# Designing a minibinder against Sulfurovum cytochrome c

The target is cytochrome c from Sulfurovum: MKKRLSTATLILLISISFPTLSTANAKQGQRIYKKKLQKKCGFSAVRFARNHTQAEWEDIYNSGNFTAEAQKICPEIDIMKIKEKWWKELYAFSFKYAKDGIEPNGCND

The starting binder is: QKEDNFEAAEESMEKAYALVERVDALENEQPDDPESGELDALYDETYRAIREMKSRFSDSVIRRVYEELSRQANGKEKSLLRRLMLVIESLQ

Predicted starting complex, target first:
Amino acid sequence: MKKRLSTATLILLISISFPTLSTANAKQGQRIYKKKLQKKCGFSAVRFARNHTQAEWEDIYNSGNFTAEAQKICPEIDIMKIKEKWWKELYAFSFKYAKDGIEPNGCND
Amino acid sequence: QKEDNFEAAEESMEKAYALVERVDALENEQPDDPESGELDALYDETYRAIREMKSRFSDSVIRRVYEELSRQANGKEKSLLRRLMLVIESLQ
């Protein structure tokens, strides 16, 4: 029996769901990339971000394809090891430093 | 070839979800600790459960189960289900 997931049915569906990036943090996304992905991918966070323009990153994210695209850019990514909330932060970073975005200082230690 | 049995797929999804829930709990107990052997083993067990589910059930029934469980879920459960679904979608 699936009782551990069932309690939500007694709670009225509060359909007010906001897919927002208001809590996303580009600085945090860059830090996550450096700590969790950079060694596995073998290239810098800026190089990851420069794979697309801002418009392209936004379309990818809004289509629900950011995780798939990240894995295409870096097949070594272990999706299970990335917390759900970190994907929007990684997107925020990627958008900020996209190919046509803000030019980084050039050193991502 | 793959099964299209909603109840069996739901049972398989709940098994994988329970593992993701344990992953999240263990990660929160060790926020400053690098990945431990225990956490690594749990990641591996979770991947095995997901691969078994994908080998048995169609993507369609897996998606329908996810949508039904997500509809019933609270905010935390929704987040964990979404994490699970991202992994499912990432695998061939």

Every structure and outcome described here is a computational prediction rather than a measurement.

## Around the target's Glu84 and the Met80 backbone

The first mutant combines V20I and L86H. The binder's Val20, in helix 1, grazes target Met80, while its Leu86, in helix 4, rests against target Trp87. With both installed, the design is predicted to be a superior binder and becomes the running best. Ile20 remains marginal, His86 meets target Thr67 and hydrogen-bonds to target Glu84, and binder Tyr47 loses a hydrogen bond to the Met80 backbone. Histidine's polar contact may explain the gain, though neither replacement is tested alone.

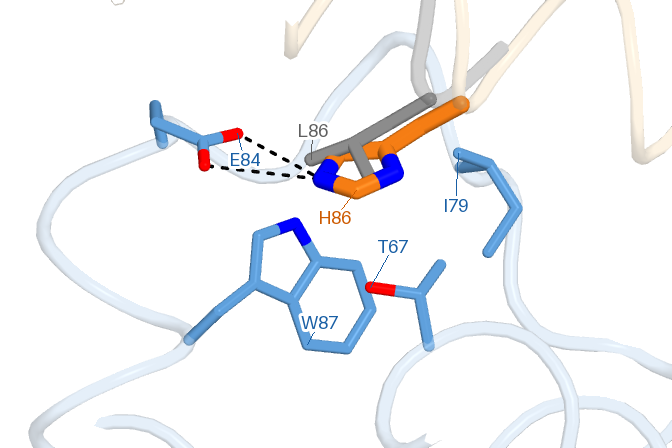
L86H beside target Thr67, Ile79, Glu84 and Trp87, with the old side chain gray, the new one orange and the target's residues blue. These views use one predicted model apiece and draw its polar contacts as dashes; some don't hold up in repeat predictions, and the text doesn't count them.

S79D replaces a helix 4 serine that only brushes target Glu84. In the model, this binder holds the target more firmly, and the replacement is kept. Asp79 settles against Glu84, and binder Glu35 gains a salt bridge to target Lys81. Two neighboring acids are an unlikely source of attraction, so the benefit may be indirect.

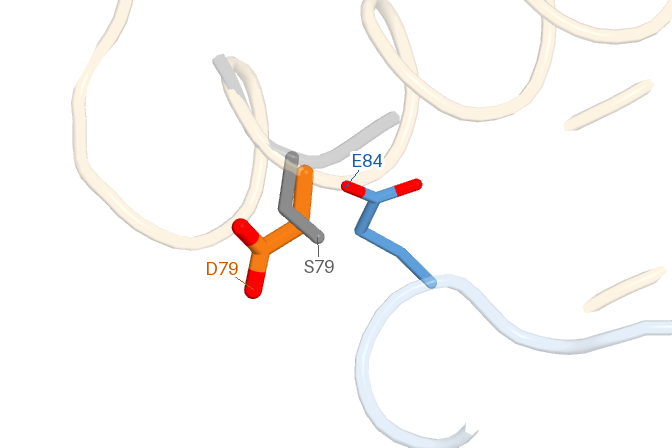
S79D beside target Glu84.

Next come E35D and R83Y. The binder's loop residue Glu35 pairs with target Lys81, and its Arg83, in helix 4, hydrogen-bonds to the target's Met80 backbone. Predicted binding weakens sharply, and no reliable binding arrangement emerges. Tyrosine may be unable to reproduce arginine's backbone bond, but either replacement could be responsible.

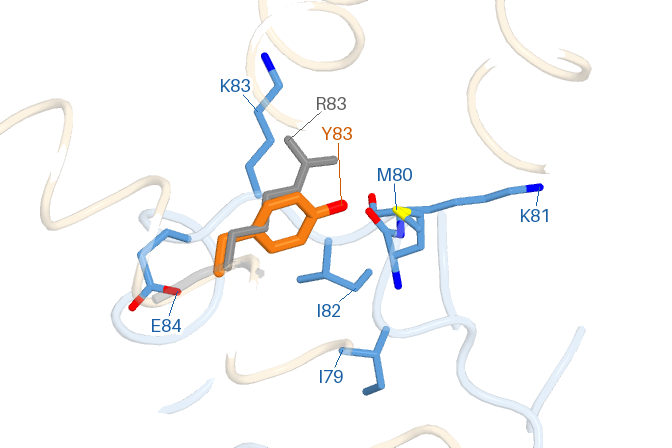
R83Y laid onto the earlier design's pose, beside target residues Ile79 through Glu84.

R82K and R83L alter that same arginine and its neighbor Arg82, which forms a salt bridge with target Glu84. Affinity is expected to fall steeply, and the binder cannot be placed with confidence. Both this mutant and the previous one remove Arg83, suggesting, without proving, that its backbone bond is an anchor.

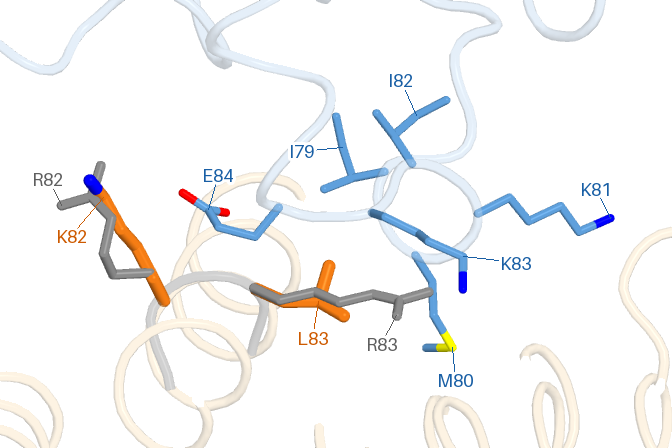
R82K and R83L beside target residues Ile79 through Glu84.

## The target's Ile79, Met80 and Thr67

S90N changes a helix 4 serine lying against target Ile79. The mutant is predicted to be an inferior binder. Asn90 instead touches target Thr67 and bonds through its backbone to target Gln71. Binder Tyr47 and His86 gain hydrogen bonds, but Arg82 loses its salt bridge to target Glu84, so the larger side chain may nudge helix 4 out of position.

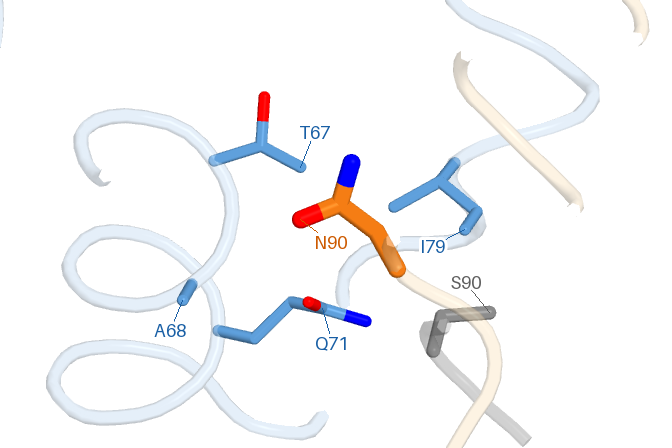
S90N beside target Thr67, Ala68, Gln71 and Ile79.

Y43W and V87L enlarge two binder residues: Tyr43 in helix 2, which lies against target Met80 and Lys81, and Val87 in helix 4, which covers target Ile79 and Met80. The modelled binder holds the target far less firmly and finds no dependable orientation. Crowding around Met80, from either side, is a plausible cause.

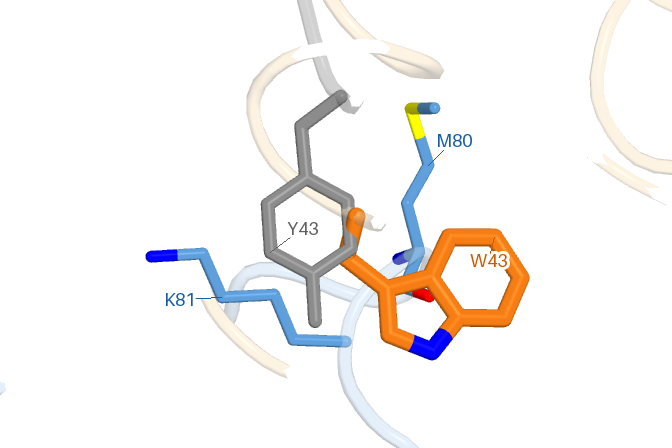
Y43W beside target Met80 and Lys81.

T46S and S90M come together. Binder Thr46, in helix 2, touches target Met80, and binder Ser90 touches target Ile79. Computed binding weakens. Both contacts survive, Met90 also reaches target Gln71, and binder Ile20 closes on Met80, so the contacts do not explain the decline.

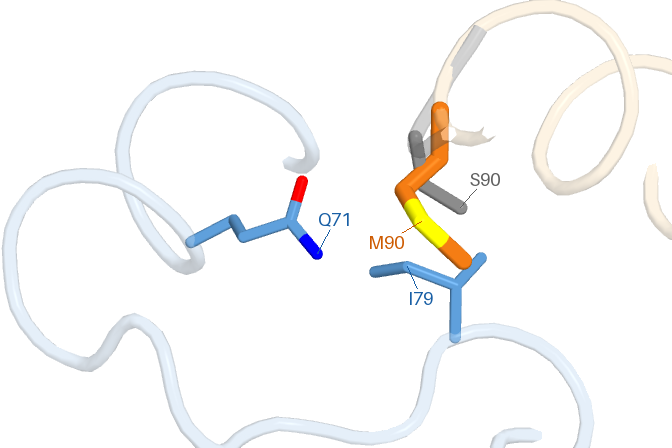
S90M beside target Gln71 and Ile79.

V87S and S90A trim the two binder side chains on target Ile79, the valine also touching Met80. Affinity is predicted to decrease greatly. Ala90 still meets Ile79, but Ser87 retains only Met80. Losing valine's nonpolar cover over this hydrophobic patch is the likelier cause, though S90A may contribute.

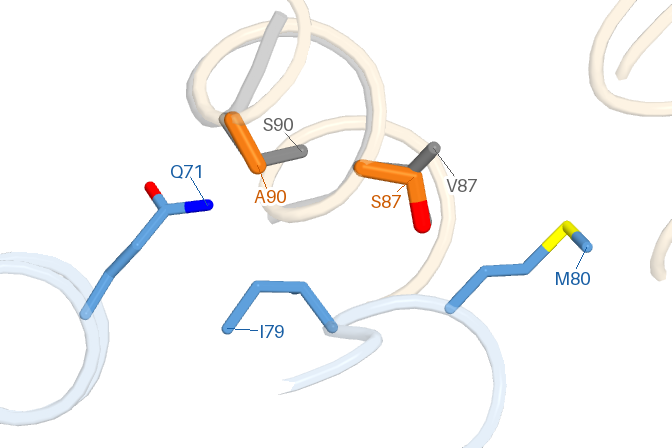
V87S and S90A beside target Gln71, Ile79 and Met80.

H86A removes the binder ring that touches target Thr67 and hydrogen-bonds to Glu84. With alanine installed, the prediction is a far inferior binder, with no trustworthy docked structure. This single replacement shows that the histidine matters, probably because it supplies both packing and a hydrogen bond.

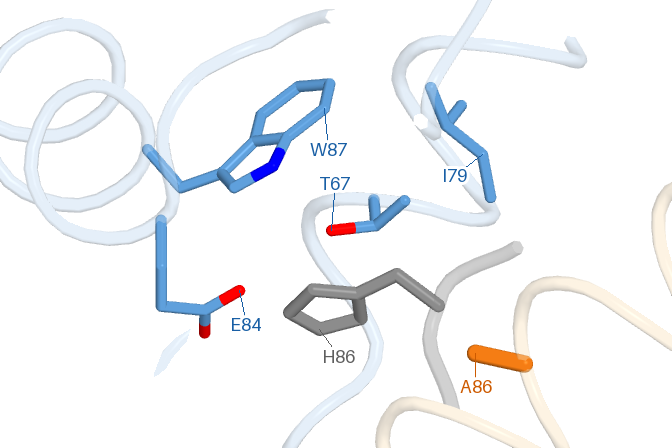
H86A beside target Thr67, Ile79, Glu84 and Trp87.

## The target's Lys81 and Lys83, and the binder's helix 1

The running best, still carrying V20I, S79D and L86H, now receives N28D, E35D, Y43R and E77T. Binder Asn28, in helix 1, hydrogen-bonds to target Lys83; Glu35 pairs with target Lys81; Tyr43 lies against target Met80 and Lys81; and Glu77, in helix 4, has no lasting contact. The binder is predicted to hold the target more firmly, and all four are carried forward.

Binder Asp28, Asp24 and Glu27 now form salt bridges with Lys83, and binder Arg83 gains a bond to the target's Ile82 backbone. Asp35 keeps the Lys81 bridge, which points toward R83Y as the trouble in their earlier pairing. Arg43 preserves tyrosine's contacts despite bringing a positive charge near Lys81, and Thr77 stays clear. Better charge matching around Lys83 may contribute to the gain.

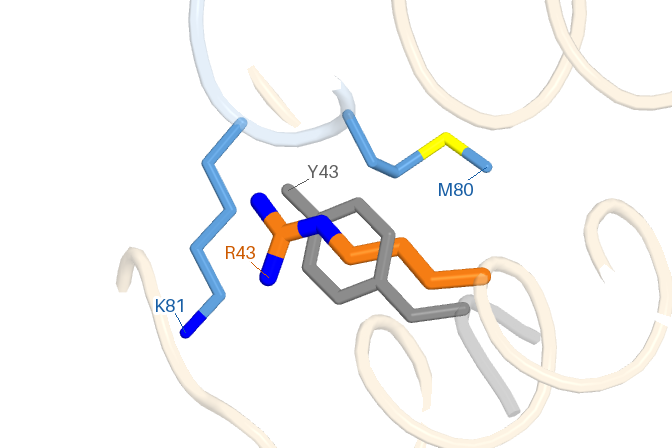
Y43R beside target Met80 and Lys81.

R43Y reverts only the binder arginine lying against target Met80 and Lys81. Predicted binding weakens. Tyrosine touches the same residues, but binder Asp24 and Glu27 lose their bridges to target Lys83. Arginine therefore helps in this setting despite the nearby like charge, perhaps by influencing how the target's loop sits against helix 1.

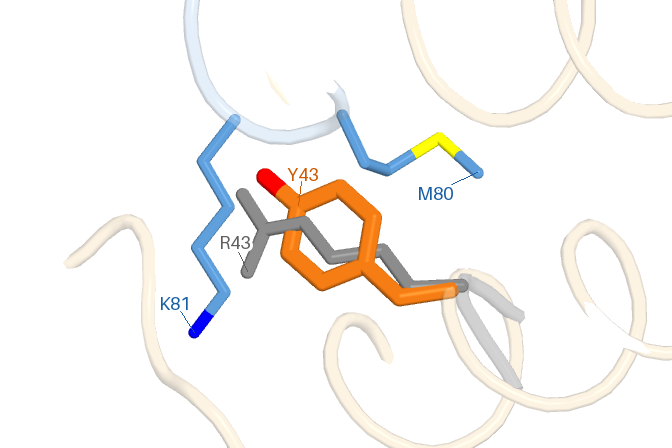
R43Y beside target Met80 and Lys81.

E7P changes a helix 1 glutamate with no regular target contact. Affinity is expected to stay about the same, and the running best is unchanged. Pro7 makes no steady contact either, and proline is probably tolerated this near the start of a helix.

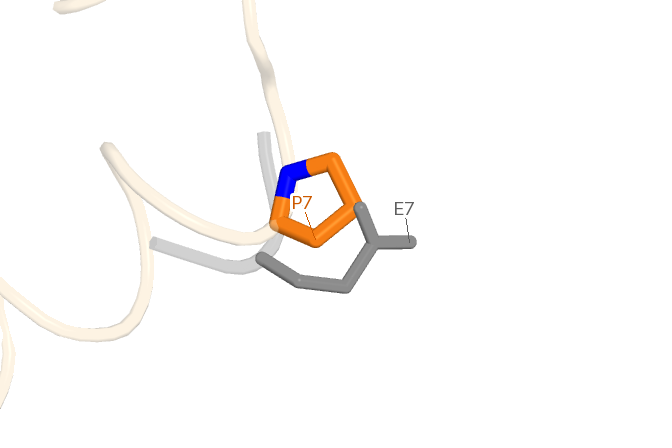
E7P, with no target residue close enough to draw.

D24E is paired with L69F. Binder Asp24 forms a salt bridge and a backbone hydrogen bond with target Lys83, while Leu69, in helix 3, has no stable target contact. The mutant is computed to be a superior binder and becomes the running best. Glu24 only skims Lys83, binder Glu27 trades its salt bridge for packing, and Phe69 stays off the interface. Binder Arg83 no longer holds its charge close to Lys83, which may help, but the contacts offer no clear explanation.

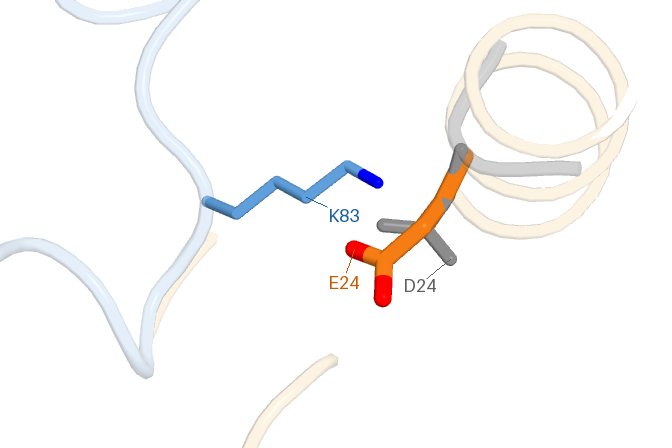
D24E beside target Lys83.

E24P replaces the binder glutamate that now skims target Lys83. The modelled binder holds the target much less firmly, and its placement becomes uncertain. Proline lacks the backbone hydrogen needed within a helix, so this far along it probably distorts the segment carrying binder Glu27 and Asp28.

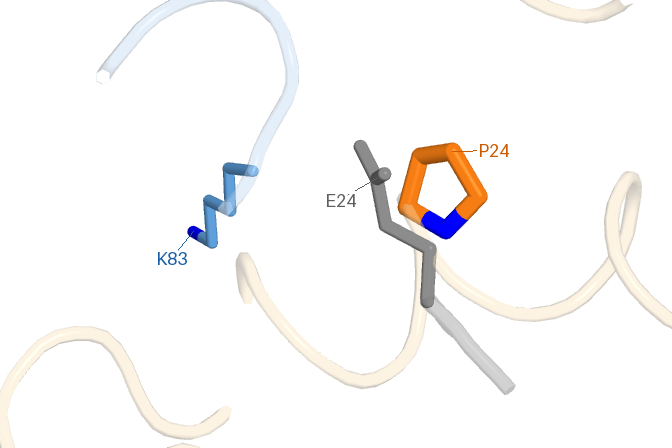
E24P beside target Lys83.

## The binder's helix 2 against the target's Asp78 and Met80

Y47F removes the hydroxyl from a binder tyrosine that hydrogen-bonds to target Asp78 and rests on Met80. Predicted binding holds roughly steady, and the running best keeps tyrosine. Phe47 retains only the Met80 contact, suggesting that the hydrogen bond adds little.

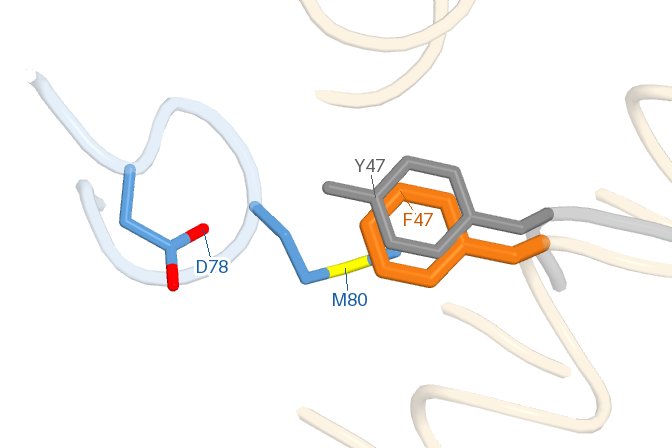
Y47F beside target Asp78 and Met80.

R43V shortens the binder side chain spanning target Met80 and Lys81. Affinity is predicted to drop substantially. Val43 reaches only Met80, and the binder shifts: its Ser90 leaves target Ile79, although its Asp40 gains a bridge to Lys81. Valine probably lacks the reach that arginine and tyrosine share.

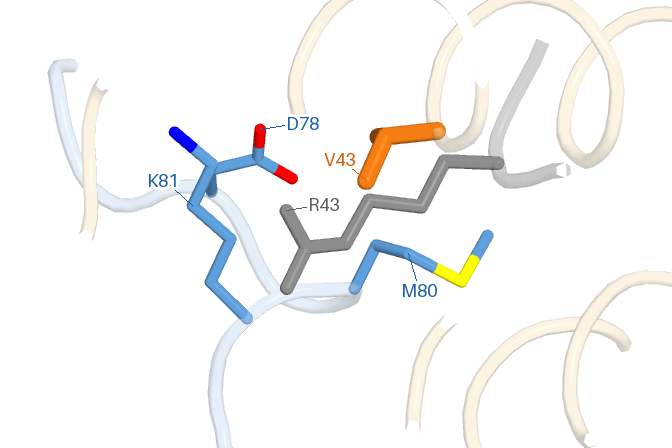
R43V beside target Asp78, Met80 and Lys81.

## The whole interface

The best design carries V20I, D24E, N28D, E35D, Y43R, L69F, E77T, S79D and L86H. It is predicted to bind far better than the start, through a confidently modelled interface.

Its sequence is: QKEDNFEAAEESMEKAYALIERVEALEDEQPDDPDSGELDALRDETYRAIREMKSRFSDSVIRRVYEEFSRQANGKTKDLLRRLMHVIESLQ

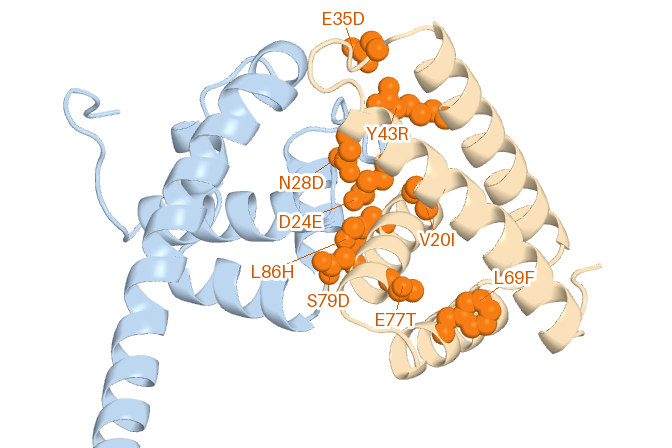
The final complex, with the target pale blue, the binder pale orange and side chains that differ from the start as orange spheres.

The predictions favor a binder that fits closely around the target's hydrophobic Ile79 and Met80, using Val87, Thr46, an aromatic ring at 47 and a small serine at 90. At binder position 43, arginine does better than tyrosine and much better than valine.

Around that center, the favored designs offer polar partners: binder Asp28 and Asp35 for target Lys83 and Lys81, binder Arg82 and His86 for target Glu84, and binder Arg83 for the target's backbone. Aspartate is also preferred to serine at binder position 79.

The predictions argue against proline at binder position 24, alanine at 86 and larger residues at 90. Replacing Arg83 or Val87 also looks risky, although that evidence comes only from paired replacements.